# An antibody loop against human Syntenin 1

The starting design was an antibody Fv that met its target, human Syntenin 1, mainly through the third binding loop of the heavy chain, CDR-H3. The structures and binding effects described here were computed, not measured.

Target sequence: GAMDPRTITMHKDSTGHVGFIFKNGKITSIVKDSSAARNGLLTEHNICEINGQNVIGLKDSQIADILSTSGTVVTITIMPAF

Starting design: VH: QVQLQESGPGLVKPSETLSLTCTVSGGSISDDDIDWGWIRQPPGKGLEWIGSIDDSGSTNYNPSLKSRVTISVDTSKNQFSLKMNSMTAADTAVYYCARLDSVYMFLRPVLPLHYFDYWGQGTLVTVSS VL: QSALTQPPSVSGAPGQRVAISCTGSSANGVDILAAHWYQQLPRTAPKLLIYGGDVRPSGVPDRFSGSQSGTSASLVITGLQPEDEADYFCQSTDVKLNALVFGTGTKVTVL

Backbone model:
Amino acid sequence: GAMDPRTITMHKDSTGHVGFIFKNGKITSIVKDSSAARNGLLTEHNICEINGQNVIGLKDSQIADILSTSGTVVTITIMPAF
Amino acid sequence: QVQLQESGPGLVKPSETLSLTCTVSGGSISDDDIDWGWIRQPPGKGLEWIGSIDDSGSTNYNPSLKSRVTISVDTSKNQFSLKMNSMTAADTAVYYCARLDSVYMFLRPVLPLHYFDYWGQGTLVTVSS
Amino acid sequence: QSALTQPPSVSGAPGQRVAISCTGSSANGVDILAAHWYQQLPRTAPKLLIYGGDVRPSGVPDRFSGSQSGTSASLVITGLQPEDEADYFCQSTDVKLNALVFGTGTKVTVL
């Protein structure tokens, strides 16, 4: 249902990119032909967890810090935005 | 709705300092995650970012202008300001203040990508003897 | 000084489609994967049209759309209207300099 979280696992590509844009904890764009696109990451979904860490309520800069320090595998739990 | 209005002199003599103020209404200048900035546009030409300031008072300046630019905030007046030293005729332009918001792109590392969501109406500054 | 390259002008008749390119240079370190776009009507301040590559703020008609591929971005106007006659600027970030960079600007003429 609409309340069910989804977990998407992505690998950084050879350039180190995963290929998505976010604002206010919400995924707004998926880069074409990216790891995010290939693994079915969805726009208009809130980021809830990153590699098991709860990020709900964090500022975008804090979410960015968590993503920037992640390894080559990034696992993101998302839920539809309202 | 947030509104911005520039104020300051429209005429500056060569070698003097430009001083402009932007008054913010309909929102707080202390709002976190929001930056405030200045952009200029010479008549008939393109836009050039001058610099910005975040809610902590940290500044970021266009490298080509950094040596003569200062941006500051007065939270008690809900205003931010631009000072630019050593003005020349090449600095004649319309000066805009603006609010900066951002998106974040997952690059290595994750980067904020700023954009200007509200602009002042602009004020023409002419540098002439 | 780096800038994002745009065509100086494009034109179209009412109802037609026009596209404006915005191209960065890898030599200058400019990243345009999340281009922002502004419309500037004559003698007015710029107004945000598209941010984050393809997001329209509230109030921007859906005939305006943004896209990007590689180091290039594009603004497309479908159903061109006389009121769309304006200058259009892209903007992004030079990641090496941590500097905001505008495109050279494109004048759209409605024939």

Numbering runs sequentially along each chain, and residues marked heavy or light belong to the antibody. Heavy Tyr104 and Phe106 made backbone hydrogen bonds with target Phe22 and Phe20, laying the loop alongside a strand, while their rings reached toward a helix. Heavy Asp32 and Asp101 formed salt bridges with target Lys59 and Lys23. Each mutant was built on the template, meaning the best design so far.

## The loop and the neighboring light chain

We begin with heavy R108V/light G53N. Heavy Arg108 had rested against target Gly16, and light Gly53 had no steady contact. Engineered into the starting design, the pair tightened predicted binding and became the template. Heavy Val108 touched target Lys12 as well as Gly16, and light Asn53 grazed target Ile21 and Ser29. Removing a positive charge near a lysine may have helped, though neither mutation was tested alone.

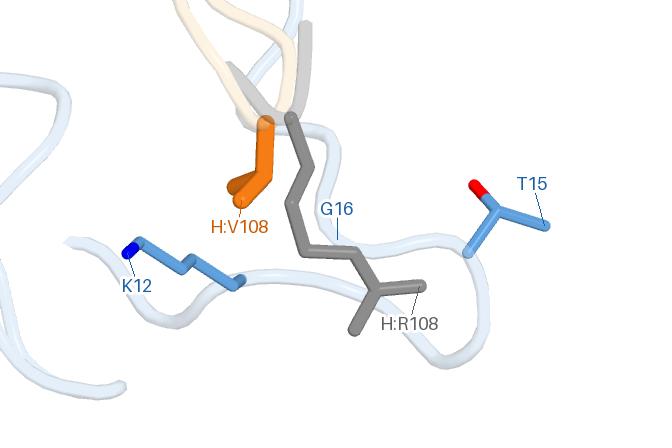
Heavy R108V near target Lys12, Thr15 and Gly16, with the old side chain gray, the new one orange and target residues blue. Dashes in these pictures mark polar contacts in a single prediction; only those that persist from model to model count as bonds in the text.

In heavy I29V/M105L, Ile29 had no steady target contact and Met105 lay against target Ile21. Against the template, predicted binding came out about equivalent, so the pair was not kept. Heavy Leu105 covered the same isoleucine, suggesting that either hydrophobic side chain would serve. Heavy Phe106 lost touch with target Lys12, and heavy Val110 stopped leaning on target Ser68.

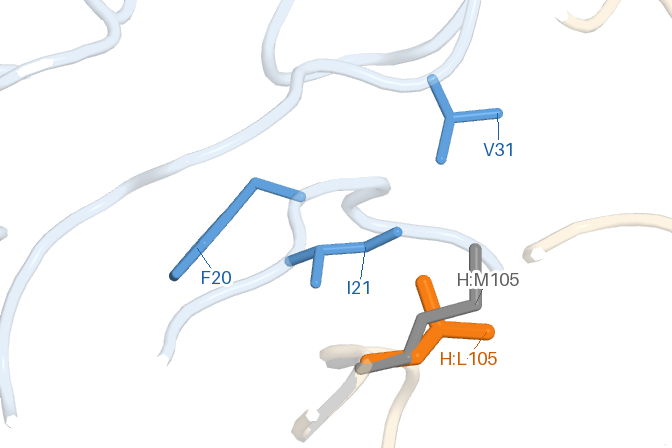
Heavy M105L beside target Phe20, Ile21 and Val31.

Heavy P112K/light I32V changed two residues that had no steady hold on the target. In the model, this mutant bound better, and it became the template. Light Val32 now met target Val31, and heavy Leu107 gained a backbone hydrogen bond with target Val18, although the same Lys12 and Ser68 contacts lapsed. Heavy Lys112 made no steady contact, so any contribution was probably indirect, perhaps through the loop's shape.

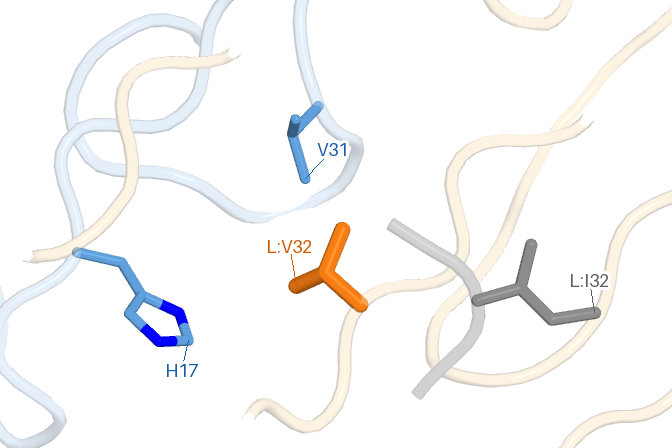
Light I32V near target His17 and Val31, with the old binder laid onto the new pose.

## Between the strand and the helix

Next came heavy M105I/F106Y/V110F. Met105 had touched target Ile21, Phe106 had nestled among target Val18, Phe20, Leu67 and Val74, and Val110 had met target Phe22, Ala64 and Leu67. With these mutations in place, predicted binding was far worse. The side chains kept those neighbors, and heavy Tyr106 added a hydrogen bond to the target Leu67 backbone, but bonds to target Ser68, Val18 and Ser29 disappeared. A hydroxyl in a greasy pocket, or a bulky ring against the helix, may have displaced the loop.

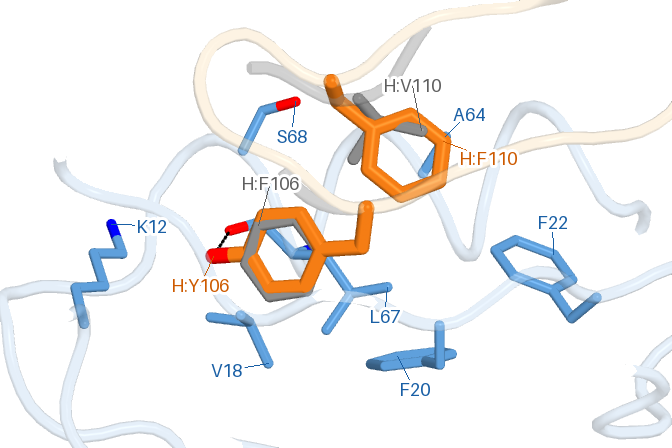
Heavy F106Y/V110F among target Val18, Phe20, Phe22, Ala64, Leu67 and Ser68.

Heavy M105L/light A34V approached target Ile21 from both chains: heavy Met105 had pressed against it, while light Ala34 only brushed it. The pair left predicted binding about where it was, and the template stayed. Both new side chains rested on that isoleucine, so the extra coverage apparently added little.

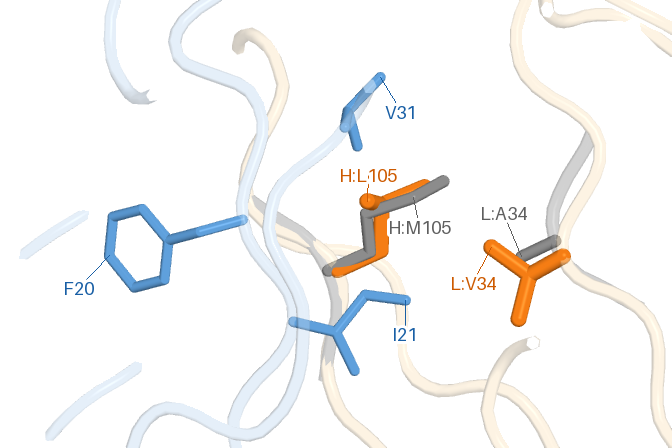
Heavy M105L/light A34V around target Phe20, Ile21 and Val31.

## Over target Ile21 and Lys23

In heavy V103F/M105L, Val103 had spanned target Ile21 and Lys23, with Met105 also on Ile21. Computed binding fell far below the template's. Those contacts survived, but the hydrogen bonds to target Val18 and Ser68 and the light chain's contact with target Val31 did not. Since leucine at heavy 105 had been tolerated, the larger phenylalanine was the likelier cause.

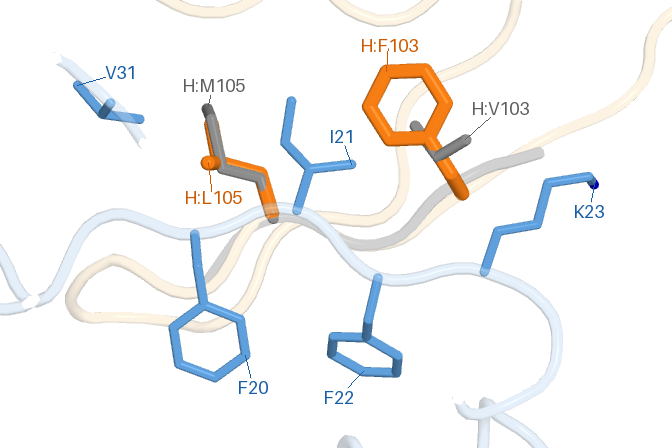
Heavy V103F/M105L near target Ile21, Phe22, Lys23 and Val31.

Heavy V103F/light D54T replaced that same valine along with an aspartate that had hydrogen-bonded to target Ser29. In the model, this mutant bound far worse. Light Thr54 only skimmed target Thr28 and Ser29. Heavy Phe103 kept the valine's neighbors, but the same Val18, Ser68 and Val31 interactions vanished, suggesting that the ring shifted the loop.

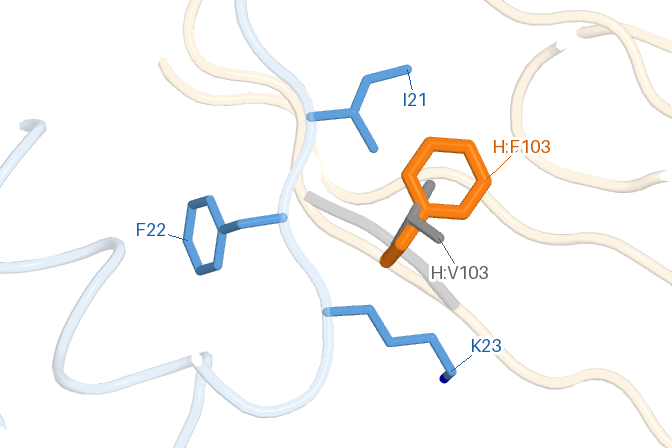
Heavy V103F against target Ile21, Phe22 and Lys23.

Heavy V103L/light Y51P altered two residues that had both leaned on target Lys23. With this pair in place, the antibody was predicted to bind far worse. Heavy Leu103 still touched target Ile21 and Lys23, but light Pro51 had no steady contact, and new contacts with target Thr28 and Ser68 did not compensate. Losing the tyrosine, distorting the framework with proline or crowding heavy 103 could each have contributed.

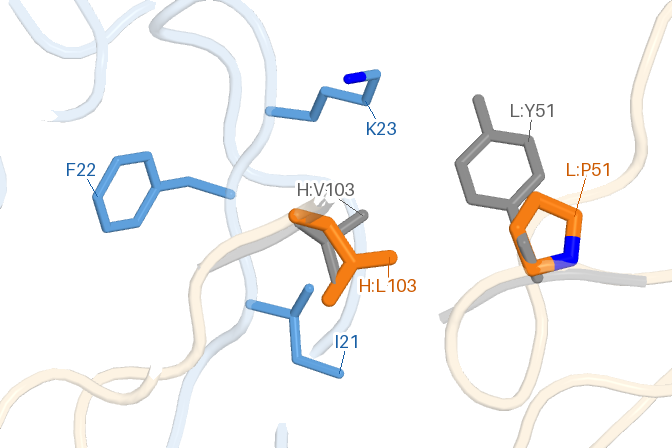
Heavy V103L/light Y51P around target Ile21, Phe22 and Lys23.

## The lysines and the start of the helix

In heavy D32Q/M105W, Asp32 had formed the salt bridge with target Lys59, and Met105 had covered target Ile21. Introduced into the template, the pair greatly loosened predicted binding. Heavy Gln32 still hydrogen-bonded to the lysine, but without a complementary charge. Heavy Trp105 extended to target Val31, while the loop lost its hold on target Val18 and Gly16, perhaps pushed aside by the large ring.

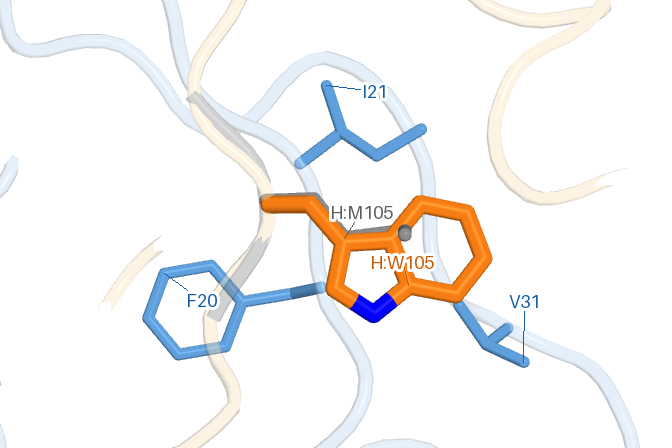
Heavy M105W beside target Phe20, Ile21 and Val31.

Then came heavy D101I/Y104L. Asp101 had paired with target Lys23, and Tyr104 had stretched across target Phe22, Asp60, Ser61 and Ala64. Against the template, the prediction was far worse. Heavy Ile101 scarcely reached the lysine, which also lost light Tyr51. Heavy Leu104 kept its backbone bond but fell short of target Ser61 and Ala64. Both the missing charge and the reduced helix coverage probably mattered.

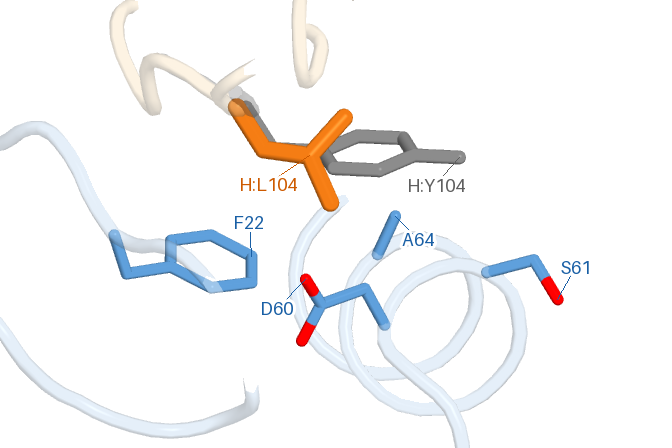
Heavy Y104L near target Phe22, Asp60, Ser61 and Ala64.

Heavy Y104R/light Y51G/N53D replaced that tyrosine again, together with light Tyr51 on target Lys23 and light Asn53 near target Ile21 and Ser29. In the model, binding was far worse. Heavy Arg104 formed no salt bridge with neighboring target Asp60 and lost target Ala64. Light Asp53 met target Thr28, but light Gly51 made no steady contact, and the target Val18 bond and Val31 contact went. The tyrosines' broad rings may have been hard to replace.

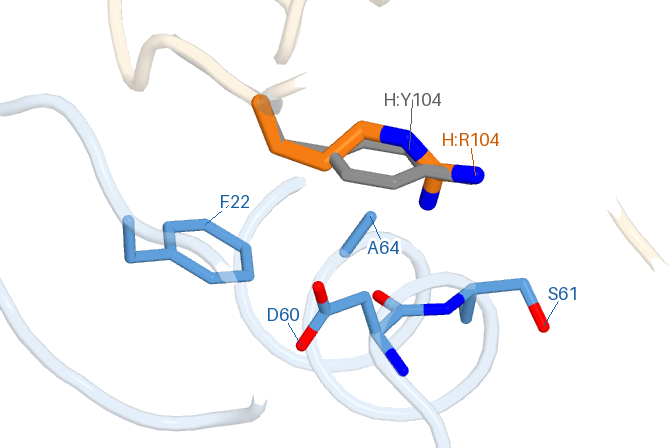
Heavy Y104R near target Phe22, Asp60, Ser61 and Ala64.

## The pocket and its rims

In heavy S102G/V103N/F106G, Ser102 had bonded to target Lys23 through its backbone, Val103 had touched target Ile21 and Lys23, and Phe106 had filled the hydrophobic pocket. With these mutations in place, predicted binding was worse. Heavy Gly102 kept the bond, Asn103 retained only target Ile21, and Gly106 gave up the pocket and its strand bonds. The empty pocket probably hurt, though the contacts did not explain why the loss was milder than for some subtler mutants.

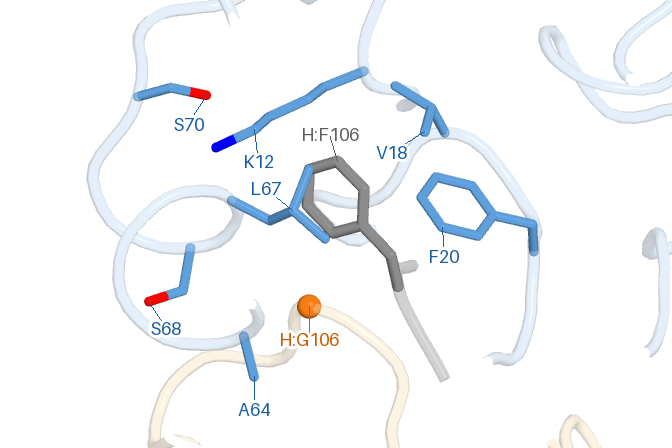
Heavy F106G near target Val18, Phe20 and Leu67.

Now consider heavy M105L/P109R/V110G. Met105 had touched target Ile21, Pro109 had grazed target Ser68, and Val110 had lain against target Phe22, Ala64 and Leu67. Engineered into the template, the trio tightened predicted binding and was carried forward. Heavy Leu105 stayed on target Ile21, Arg109 settled against target Ser68, and Gly110 kept only the backbone bond to that serine. Target Lys12 gained a backbone hydrogen bond from heavy Val108 and contact with heavy Phe106, while light Val32 left target Val31. Removing proline and adding glycine may have let the loop seat better.

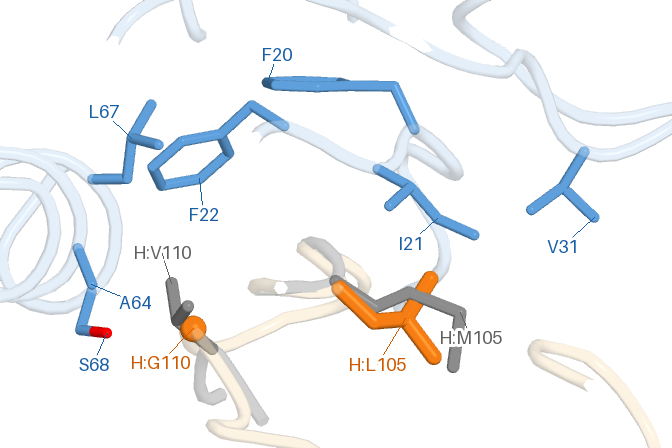
Heavy V110G/M105L near target Ile21, Phe22, Ala64, Leu67 and Ser68.

Heavy S102Y/F106L changed the serine bonded to target Lys23 and the phenylalanine in the pocket. Computed binding was far worse than the template's. Heavy Tyr102 preserved the backbone bond, but Leu106 lost target Lys12 and Val74 and the bond with target Gly19. Leucine may have underfilled the pocket, though the added tyrosine could also have been responsible.

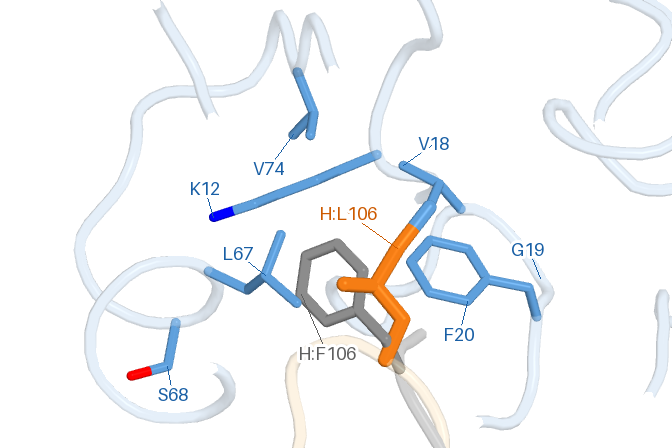
Heavy F106L among target Lys12, Val18, Gly19, Phe20, Leu67 and Val74.

In heavy D32W/L105W, Asp32 had paired with target Lys59 and Leu105 had covered target Ile21. In the model, this mutant bound far worse. Heavy Trp32 lay against the lysine without a salt bridge. Heavy Trp105 again reached target Val31, and the bond to target Lys12 disappeared. As before, lost charge and added bulk came together and could not be separated.

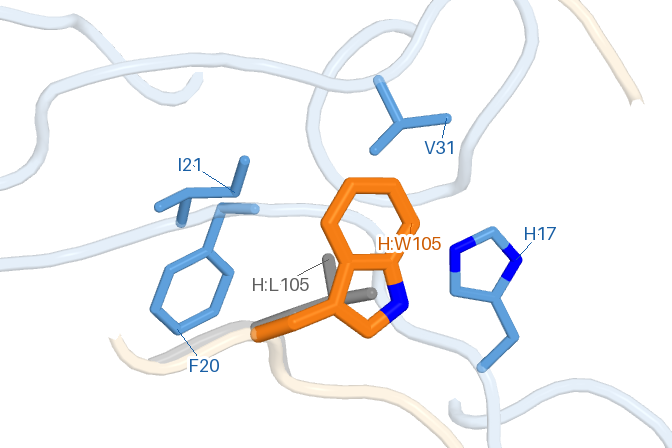
Heavy L105W near target His17, Phe20, Ile21 and Val31.

## What this target asks of a binder

The best design carried heavy M105L/R108V/P109R/V110G/P112K and light I32V/G53N. It was predicted to bind far better than the start, with a confidently modelled interface.

Final design: VH: QVQLQESGPGLVKPSETLSLTCTVSGGSISDDDIDWGWIRQPPGKGLEWIGSIDDSGSTNYNPSLKSRVTISVDTSKNQFSLKMNSMTAADTAVYYCARLDSVYLFLVRGLKLHYFDYWGQGTLVTVSS VL: QSALTQPPSVSGAPGQRVAISCTGSSANGVDVLAAHWYQQLPRTAPKLLIYGNDVRPSGVPDRFSGSQSGTSASLVITGLQPEDEADYFCQSTDVKLNALVFGTGTKVTVL

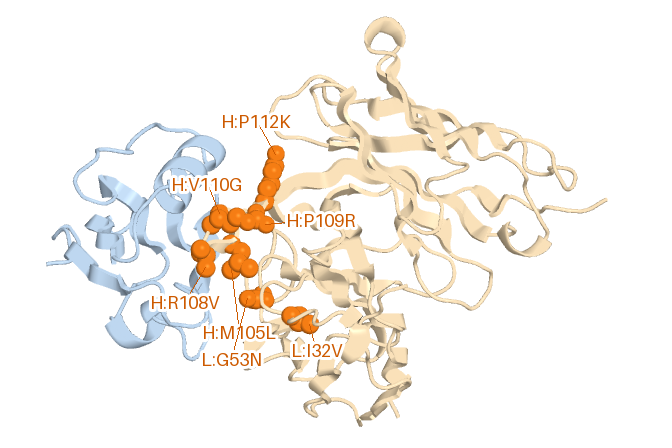
The whole final complex, with the target pale blue, the binder pale orange and side chains that differ from the start as orange spheres.

The predictions favored a loop whose backbone pairs with target Val18, Gly19, Phe20 and Phe22. They favored phenylalanine at heavy 106 in the hydrophobic pocket, tyrosine at heavy 104 against the helix, compact valine at heavy 103, and methionine or leucine at heavy 105. Aspartates at heavy 32 and 101 suited target Lys59 and Lys23, with light Tyr51 supporting the latter. Further along the loop, heavy Val108, Arg109 and Gly110 together suited target Lys12 and Ser68.

Because mutations came in groups, these preferences remain inferences. The predictions argued against neutralizing those aspartates, replacing the aromatic anchors, or putting large rings at heavy 103, 105 or 110, where bulkier side chains tended to keep their neighbors while the loop lost hydrogen bonds.